Editing a minibinder against a Vitreoscilla globin-sensor protein

The starting design is a 93-residue minibinder that rests its first and third helices on a globin-sensor domain-containing protein from Vitreoscilla. All structures and outcomes here are computed, and none has been checked by experiment.

Target sequence: MSFNITTTDDADLAEFLSHNGFSQIDADCLQTLFPLVSPALPAMTEAFYERILNSDAMRPFVEGKVDSLKQTHLRWMGMLFSGPFDDQFVKIHEHIGEVHLKQKIPPLFVAASMAFLRAEMPKLLTPDLLAKTSYQYADCTASLLRLIDLCQFLVDRTYYRSLMDLLGISPKLFLRLMTTSKTQ

Starting binder: GVDADTLIMRAQAFSFLFSRLVQKFPVAQSDINALNSQAAKFNKAKAVAVKASEKAEKSGTKKDKKEAQRLADAADKIYQKLKKLFYAVVDKQ

Backbone model:
């Protein structure tokens, strides 16, 4: 099985997955798509960085290191389809969140990057491509969006956990500041 | 030991958290004044530590690196007092 994420000691991840719905069905879909979409991923990486380089706000975070970042990003996009979607996948995305805080990359960057992928990756799922599979466009798109949302959840959560560690404040105190009611 | 980049990030992030506290809760003015006073002490100590860190990076000497670390540790102690006060104020809400 290529979907095997442990949630025993992670109530928030368990709660997220109960709403998100990513399962082995989605993993099977994405892994079936991988050899079919893989040839288009380099061009998507180029388009992704072209958008960033044309943004005055985001360009400073990639200037001087674009070639290495493209290679890393291409490998990451491949992982979104190839899996496996397990505890190591979770740790990889948690590490991405830690690095973003250390590099002082604002959360806007992650949000904008994921928004680009949500808009562009479904376009890879052409009728000719899907005719080579047993999958319908709507189901494959749902699987892809579930995964992108899982990735963003892990990256963003870890960004804030790392910030709390840096500040020396507890998750309970942080939650009190973000709400006006009792924390769970 | 704490470094200058950590101190800079703490100052920025604490300012945000302080804003959230006063936006969300009817914090007593005396507590706001106390937090502002302690934050000012931290920001002064941070500025001194950051300047010493910049000097140490330029010179590369052991003497300057030791002084930069001493000042960063002093700023960290002041930050811990700020954090304790912040917790106490949040606990009142």
């Amino acid at each position: 099985m290529s979907f095997n994420i442990t949630t025993t000691d992670d109530a928030d991840l368990a709660e997220f997955l109960s709403h998100n719905g990513f399962s082995q069905i989605d993993a099977d879909c994405l892994q079936t798509l991988f050899p079919l979409v893989s040839p288009a991923l380099p061009a998507m990486t180029e388009a992704f960085y072209e958008r960033i380089l044309n943004s005055d706000a985001m360009r400073p975070f990639v200037e001087g290191k674009v070639d290495s970042l493209k290679q890393t990003h291409l490998r990451w996009m491949g992982m979104l389809f190839s899996g496996p979607f397990d505890d190591q996948f979770v740790k990889i995305h948690e590490h991405i969140g830690e690095v973003h805080l250390k590099q002082k990359i604002p959360p806007l960057f992650v949000a904008a990057s994921m928004a680009f992928l949500r808009a562009e990756m479904p376009k890879l799922l052409t009728p000719d491509l899907l005719a080579k599979t047993s999958y319908q466009y709507a189901d494959c798109t749902a699987s892809l969006l579930r995964l992108i949302d899982l990735c963003q959840f892990l990256v963003d959560r870890t960004y804030y956990r790392s910030l709390m560690d840096l500040l020396g404040i507890s998750p309970k105190l942080f939650l009190r500041l973000m709400t006006t009611s009792k924390t769970q | 030991g704490v470094d200058a980049d950590t101190l800079i990030m703490r100052a920025q992030a604490f300012s945000f958290l302080f804003s959230r506290l006063v936006q969300k809760f009817p914090v007593a003015q005396s507590d706001i004044n106390a937090l502002n006073s302690q934050a000012a002490k931290f920001n002064k100590a941070k500025a001194v530590a950051v300047k010493a860190s910049e000097k140490a990076e330029k010179s590369g000497t052991k003497k300057d690196k030791k002084e930069a670390q001493r000042l960063a540790d002093a700023a960290d102690k002041i930050y811990q007092k700020l954090k304790k006060l912040f917790y106490a104020v949040v606990d009142k809400q």

Binder helix 1 runs from the target's Leu101 and Lys104, past Leu166 and Leu167, to Leu177 and Met178. Helix 3 lies against the target's Gly168–Ser170 loop, Leu173 and Leu177. The contacts are largely hydrophobic, with a salt bridge from the binder's Asp5 to Lys104 and hydrogen bonds from its Arg10, Arg20, Tyr79 and Tyr87 to the target backbone. Below, residues numbered above 100 are always the target's, and the rest are the binder's. Each candidate is built on and compared with the current lead, initially the starting design.

1. If R10V, Y87F and V90E are made, binding to the target is likely to be poorer. In the current lead, Arg10 on helix 1 hydrogen-bonds to the target's Leu166 backbone. On helix 3, Tyr87 does the same with Ser170, while Val90 just grazes Leu173 and Arg176. Valine and phenylalanine side chains cannot make those bonds, which may matter, but the candidate has no reliable placement and no edit can be singled out.

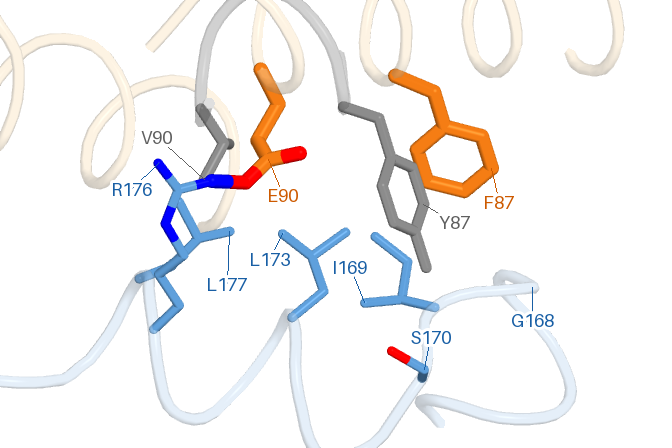
Y87F and V90E near the target's Ile169, Ser170, Leu173 and Arg176, with old side chains gray, new ones orange and target residues blue. Each close-up shows one of several predicted models, with close polar atoms joined by dashes; the description keeps to bonds found in a majority of the models.

2. Note on K24Y: predicted binding goes down. Lys24, toward the end of helix 1, lies against the target's Thr180, whereas the tyrosine meets Lys182. A rigid ring may suit this spot near the target's tail less well than a flexible lysine, though the switch of partner alone does not explain the loss.

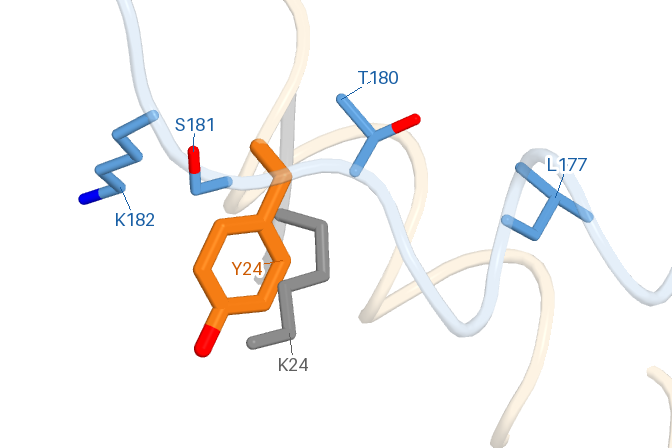
K24Y beside the target's Leu177, Thr180, Ser181 and Lys182.

3. The combination of F86M, Y87K and V90I is expected to weaken binding greatly. All three are on helix 3, where Phe86 covers the target's Leu177 and Tyr87 covers Ile169 and Leu173. The candidate's position on the target is uncertain. Removing both rings and bringing a charge to a hydrophobic patch is a plausible cause, although the edits are not separated.

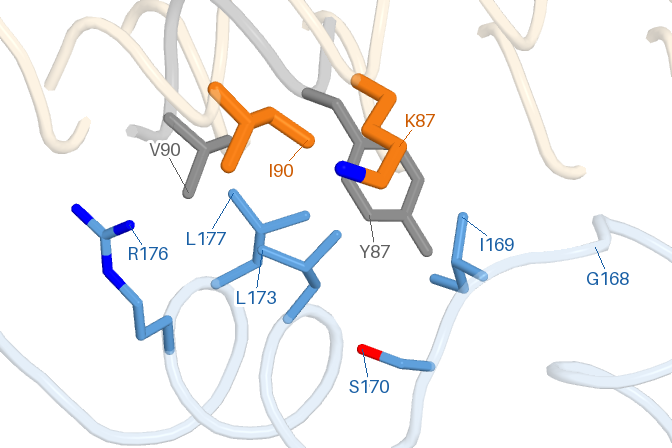
Y87K and V90I near the target's Ile169, Ser170, Leu173 and Arg176.

4. The A13Q, F86L, V90E variant shows much poorer predicted binding. Ala13 on helix 1 sits against the target's Leu167, where a longer, polar glutamine may not fit. Leucine also offers Leu177 less surface than Phe86 does, and glutamate puts a charge near Leu173. Without a dependable model of the complex, these remain guesses.

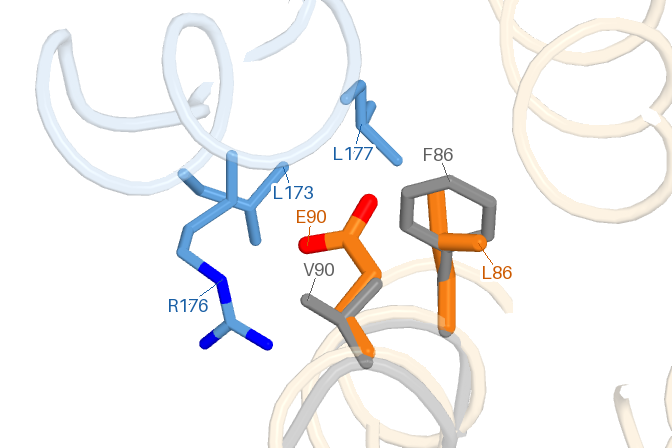
V90E and F86L, with the variant laid onto the earlier design's pose, near the target's Leu173, Arg176 and Leu177.

5. If V90W is made, binding is likely to be poorer. Valine only brushes the target's Leu173 and Arg176, while tryptophan presses against both and reaches Leu177. Meanwhile, Leu17 on helix 1 loses the target's Phe174. The large ring may shift how the helices sit, so added local contact need not improve the whole interface.

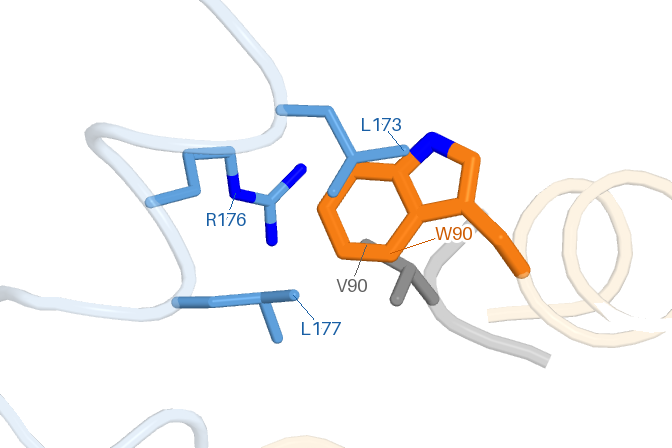
V90W against the target's Leu173, Arg176 and Leu177.

6. Note on R20M: predicted binding stays about where it is. Arg20 on helix 1 hydrogen-bonds to the target's Leu177 backbone and leans on Met178. Methionine gives up the bond but touches both residues, and Leu17 picks up Ile169. Either the nonpolar contacts compensate or the bond contributes little. The starting design remains the current lead.

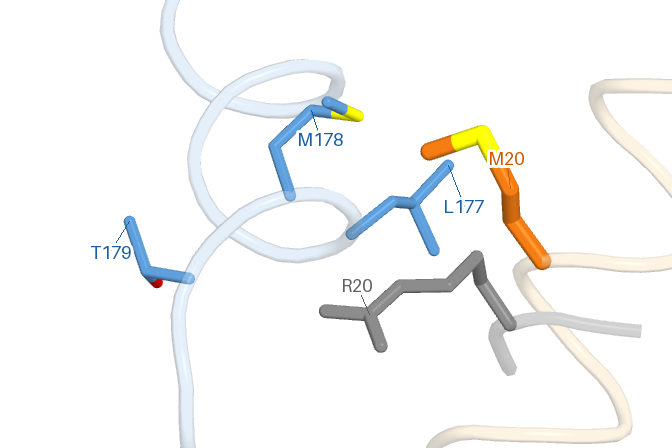
R20M beside the target's Leu177, Met178 and Thr179.

7. Together, R20I, K24F and K83R are expected to weaken binding. The first two put hydrophobic side chains where the current lead meets the target's Leu177, Met178 and Thr180. The third keeps a positive charge on helix 3, next to Gly168 and Ile169. No trustworthy pose emerges. The result echoes K24Y, which also puts a ring at 24, but does not isolate that position.

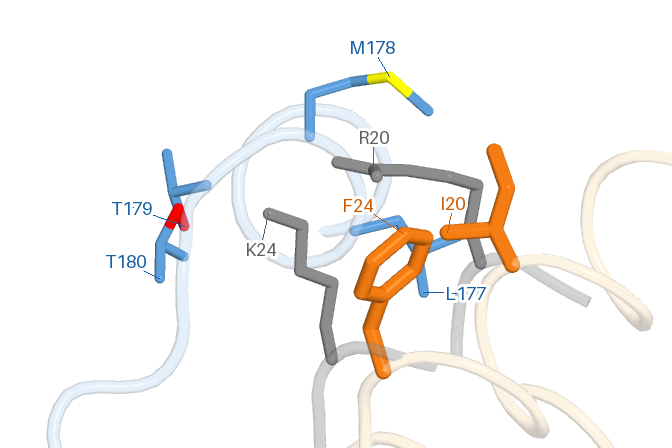
K24F and R20I near the target's Leu177, Met178, Thr179 and Thr180.

8. The K83D variant shows better predicted binding. Lys83 rests on the target's Gly168 and Ile169, whereas the short aspartate hardly reaches Gly168. Along helix 1, Asp3 gains a salt bridge to Lys104, Asp5 settles against that lysine, and Leu17 meets Ile169. Contacts are lost between Met9 and Leu166, Leu17 and Phe174, and Arg20 and Met178. The benefit may come from this reseating more than from aspartate itself. K83D is carried into the current lead.

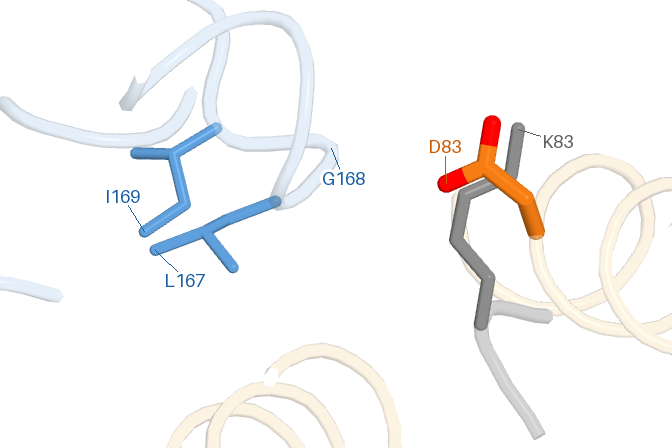
K83D beside the target's Leu167, Gly168 and Ile169.

9. If Q12W is made, binding is likely to be far poorer. Gln12 on helix 1 has no lasting contact with the target, and the tryptophan candidate cannot be placed with confidence. The contacts therefore do not explain the drop in this background, which has Asp83 and Val90.

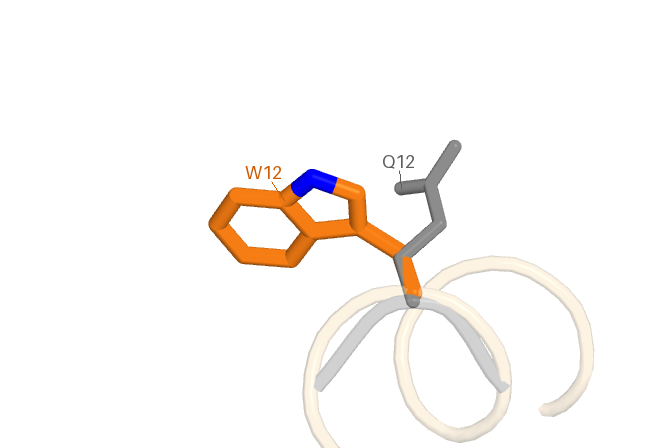
Q12W, with the variant laid onto the earlier design's pose and no target residue close enough to draw.

10. Note on F25M, Y79T and Q93N: predicted binding goes down sharply. In the current lead, Phe25 in the loop after helix 1 lies on the target's Leu177. Tyr79 on helix 3 skims Leu166, Leu167 and Gly168, and the terminal Gln93 just reaches Arg176. Losing two rings could remove support around the target's leucines, but the candidate's pose is too uncertain to say.

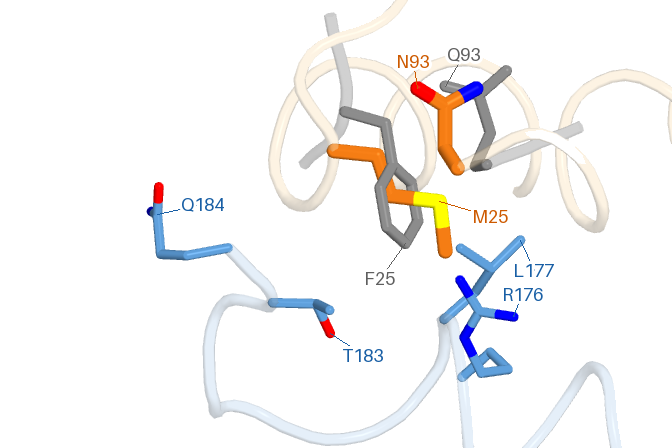
F25M and Q93N near the target's Arg176, Leu177, Thr183 and Gln184.

11. The combination of Q12W, D83K and V90A is expected to improve binding. Trp12 now lies on the target's Leu101 and Lys104, and Met9 gains contact with both and with Leu166, while the Asp3 and Asp5 salt bridges to Lys104 disappear. The restored Lys83 rests on Gly168. Ala90 gives up valine's packing on Leu173 and Arg176 but keeps the backbone hydrogen bond to Arg176.

A tryptophan ring can cover both a leucine and the nonpolar stem of a lysine. Yet Q12W alone is predicted to do badly in candidate 9, so its effect evidently depends on position 83, position 90 or both. This candidate becomes the current lead, differing from the start by Q12W and V90A.

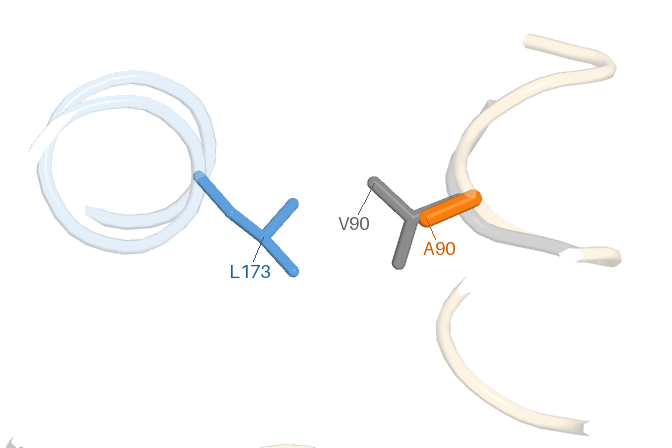
V90A beside the target's Leu173, with the old binder laid onto the new pose.

12. The R20G variant shows essentially unchanged predicted binding. Glycine loses Arg20's hydrogen bond to the target's Leu177 and its contact with Met178. Phe16 also leaves Met178, while Phe25 gains Leu177. Together with R20M, this suggests that the arginine is dispensable despite its visible contacts. The current lead keeps Arg20.

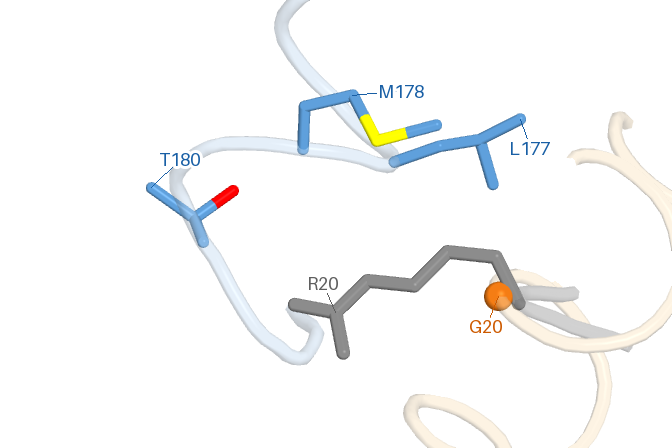
R20G near the target's Leu177, Met178 and Thr180.

13. If Y87F is made, binding is likely to be far poorer. The ring still covers the target's Ile169 and Leu173, but the hydrogen bond to the Ser170 backbone is gone. Since only a hydroxyl is removed, this is good evidence that the bond helps anchor helix 3 to the loop. It also fits the predicted losses in candidates 1 and 3, which both replace Tyr87.

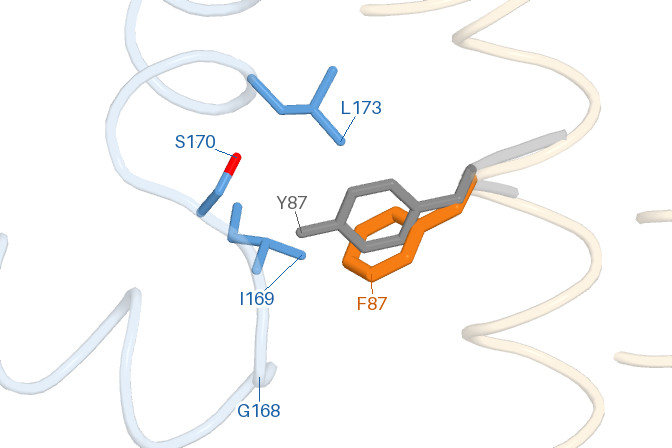
Y87F against the target's Gly168, Ile169, Ser170 and Leu173.

14. Note on F16K: predicted binding goes up. Phe16 on helix 1 touches the target's Met178, whereas lysine finds no stable partner, and Phe25 gains contact with Leu177. Removing the ring may let the binder settle around Leu177, with lysine comfortable in solvent. R20G produces the same Phe25 contact without a predicted gain, however, so that contact is not a full explanation. F16K joins the current lead.

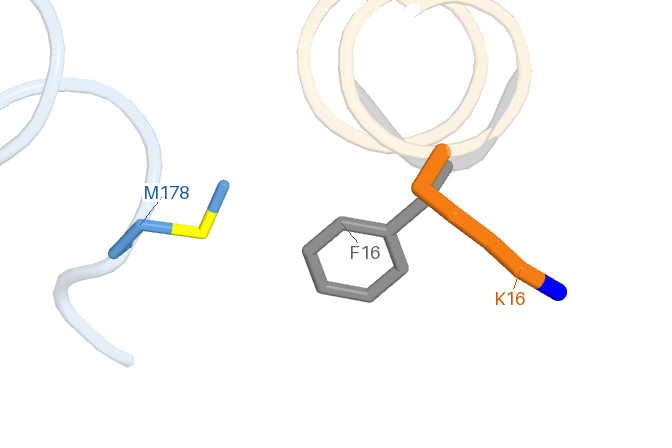
F16K beside the target's Met178.

15. R10Y is expected to weaken binding greatly. Arg10 lies against the target's Leu166 and hydrogen-bonds to its backbone, a job suited to a long, flexible side chain with donors at its tip. The stiffer tyrosine probably cannot reproduce that geometry, though the model gives no convincing arrangement to inspect.

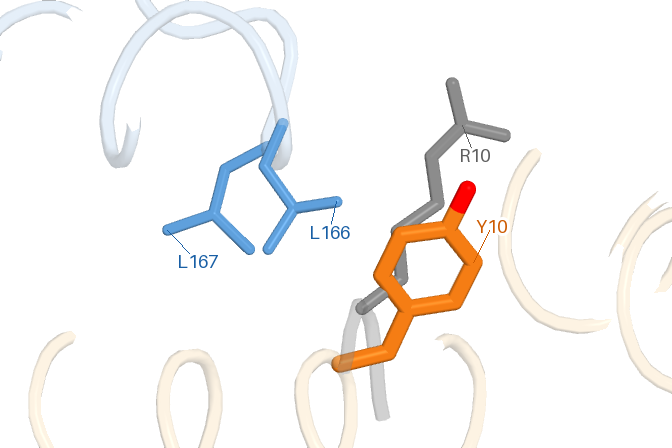
R10Y near the target's Leu166 and Leu167.

16. The M9Y, R10I, W12G variant shows much poorer predicted binding. Tyr9 keeps methionine's contacts with the target's Leu101, Lys104 and Leu166, adding Leu163 and a hydrogen bond to Tyr159. Ile10 touches Leu166 and Leu167 but loses the backbone bond, and Gly12 gives up Leu101 and Lys104. Farther away, Phe86 gains Ile169, while Lys24 and Phe25 leave Leu177. Losing Arg10 is a reasonable suspect given R10Y, but so is replacing Trp12 with helix-destabilizing glycine.

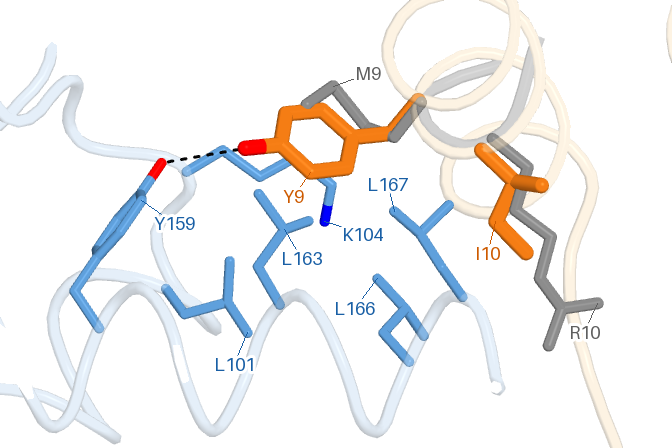
M9Y and R10I among the target's Leu101, Lys104, Tyr159, Leu163, Leu166 and Leu167, with the old binder laid onto the new pose.

17. If L21V is made, binding is likely to be poorer. Valine at this helix 1 position still touches the target's Leu177, but Arg20 and Lys24 no longer pack there and Leu17 loses Ile169, although Met9 gains Lys102. The shorter, beta-branched side chain probably supports the cluster around Leu177 less well.

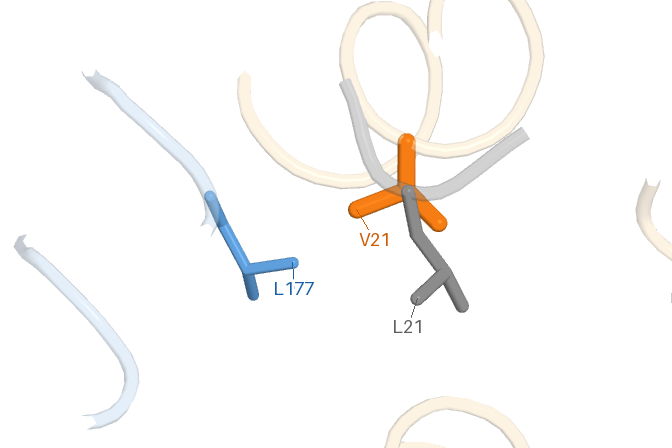
L21V against the target's Leu177.

The best design overall is candidate 14, which differs from the start by Q12W, F16K and V90A. It has a confidently modelled interface and is predicted to bind far better than the starting design.

Final binder: GVDADTLIMRAWAFSKLFSRLVQKFPVAQSDINALNSQAAKFNKAKAVAVKASEKAEKSGTKKDKKEAQRLADAADKIYQKLKKLFYAVADKQ

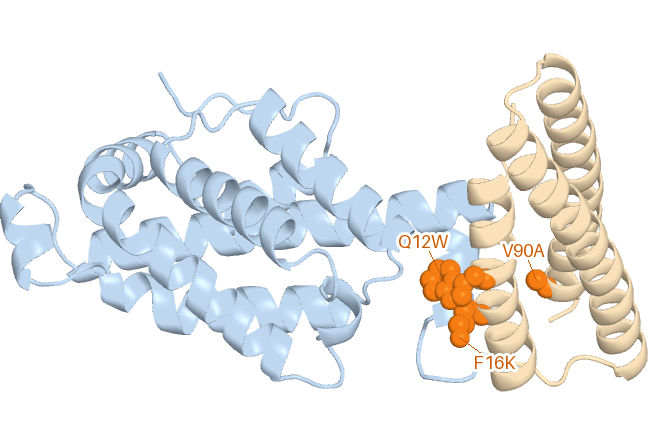
The whole final complex, with the target pale blue, the binder pale orange and side chains that differ from the start as orange spheres.

The predictions favor hydrophobic cover for the target's leucines, held in place by hydrogen bonds to its backbone. The best-supported anchors are the binder's Tyr87, whose ring covers Ile169 and Leu173 while its hydroxyl reaches Ser170, and Arg10, which bonds to Leu166. Around Leu177, the model places Leu17, Leu21, Phe25, Phe86 and Lys24, with leucine preferred to valine at 21. Ala13 and Tyr79 meet Leu167, though their roles are never tested separately. Met9 and Trp12 cover Leu101 and Lys104, with the tryptophan favored only in the background containing Lys83 and Ala90.

Position 20 tolerates methionine or glycine, position 16 is predicted to do better with lysine than phenylalanine, and position 83 shows no consistent charge preference. The predictions argue against removing the Tyr87 hydroxyl, replacing Arg10, shortening Leu21, or putting a bulky ring at 24 or 90.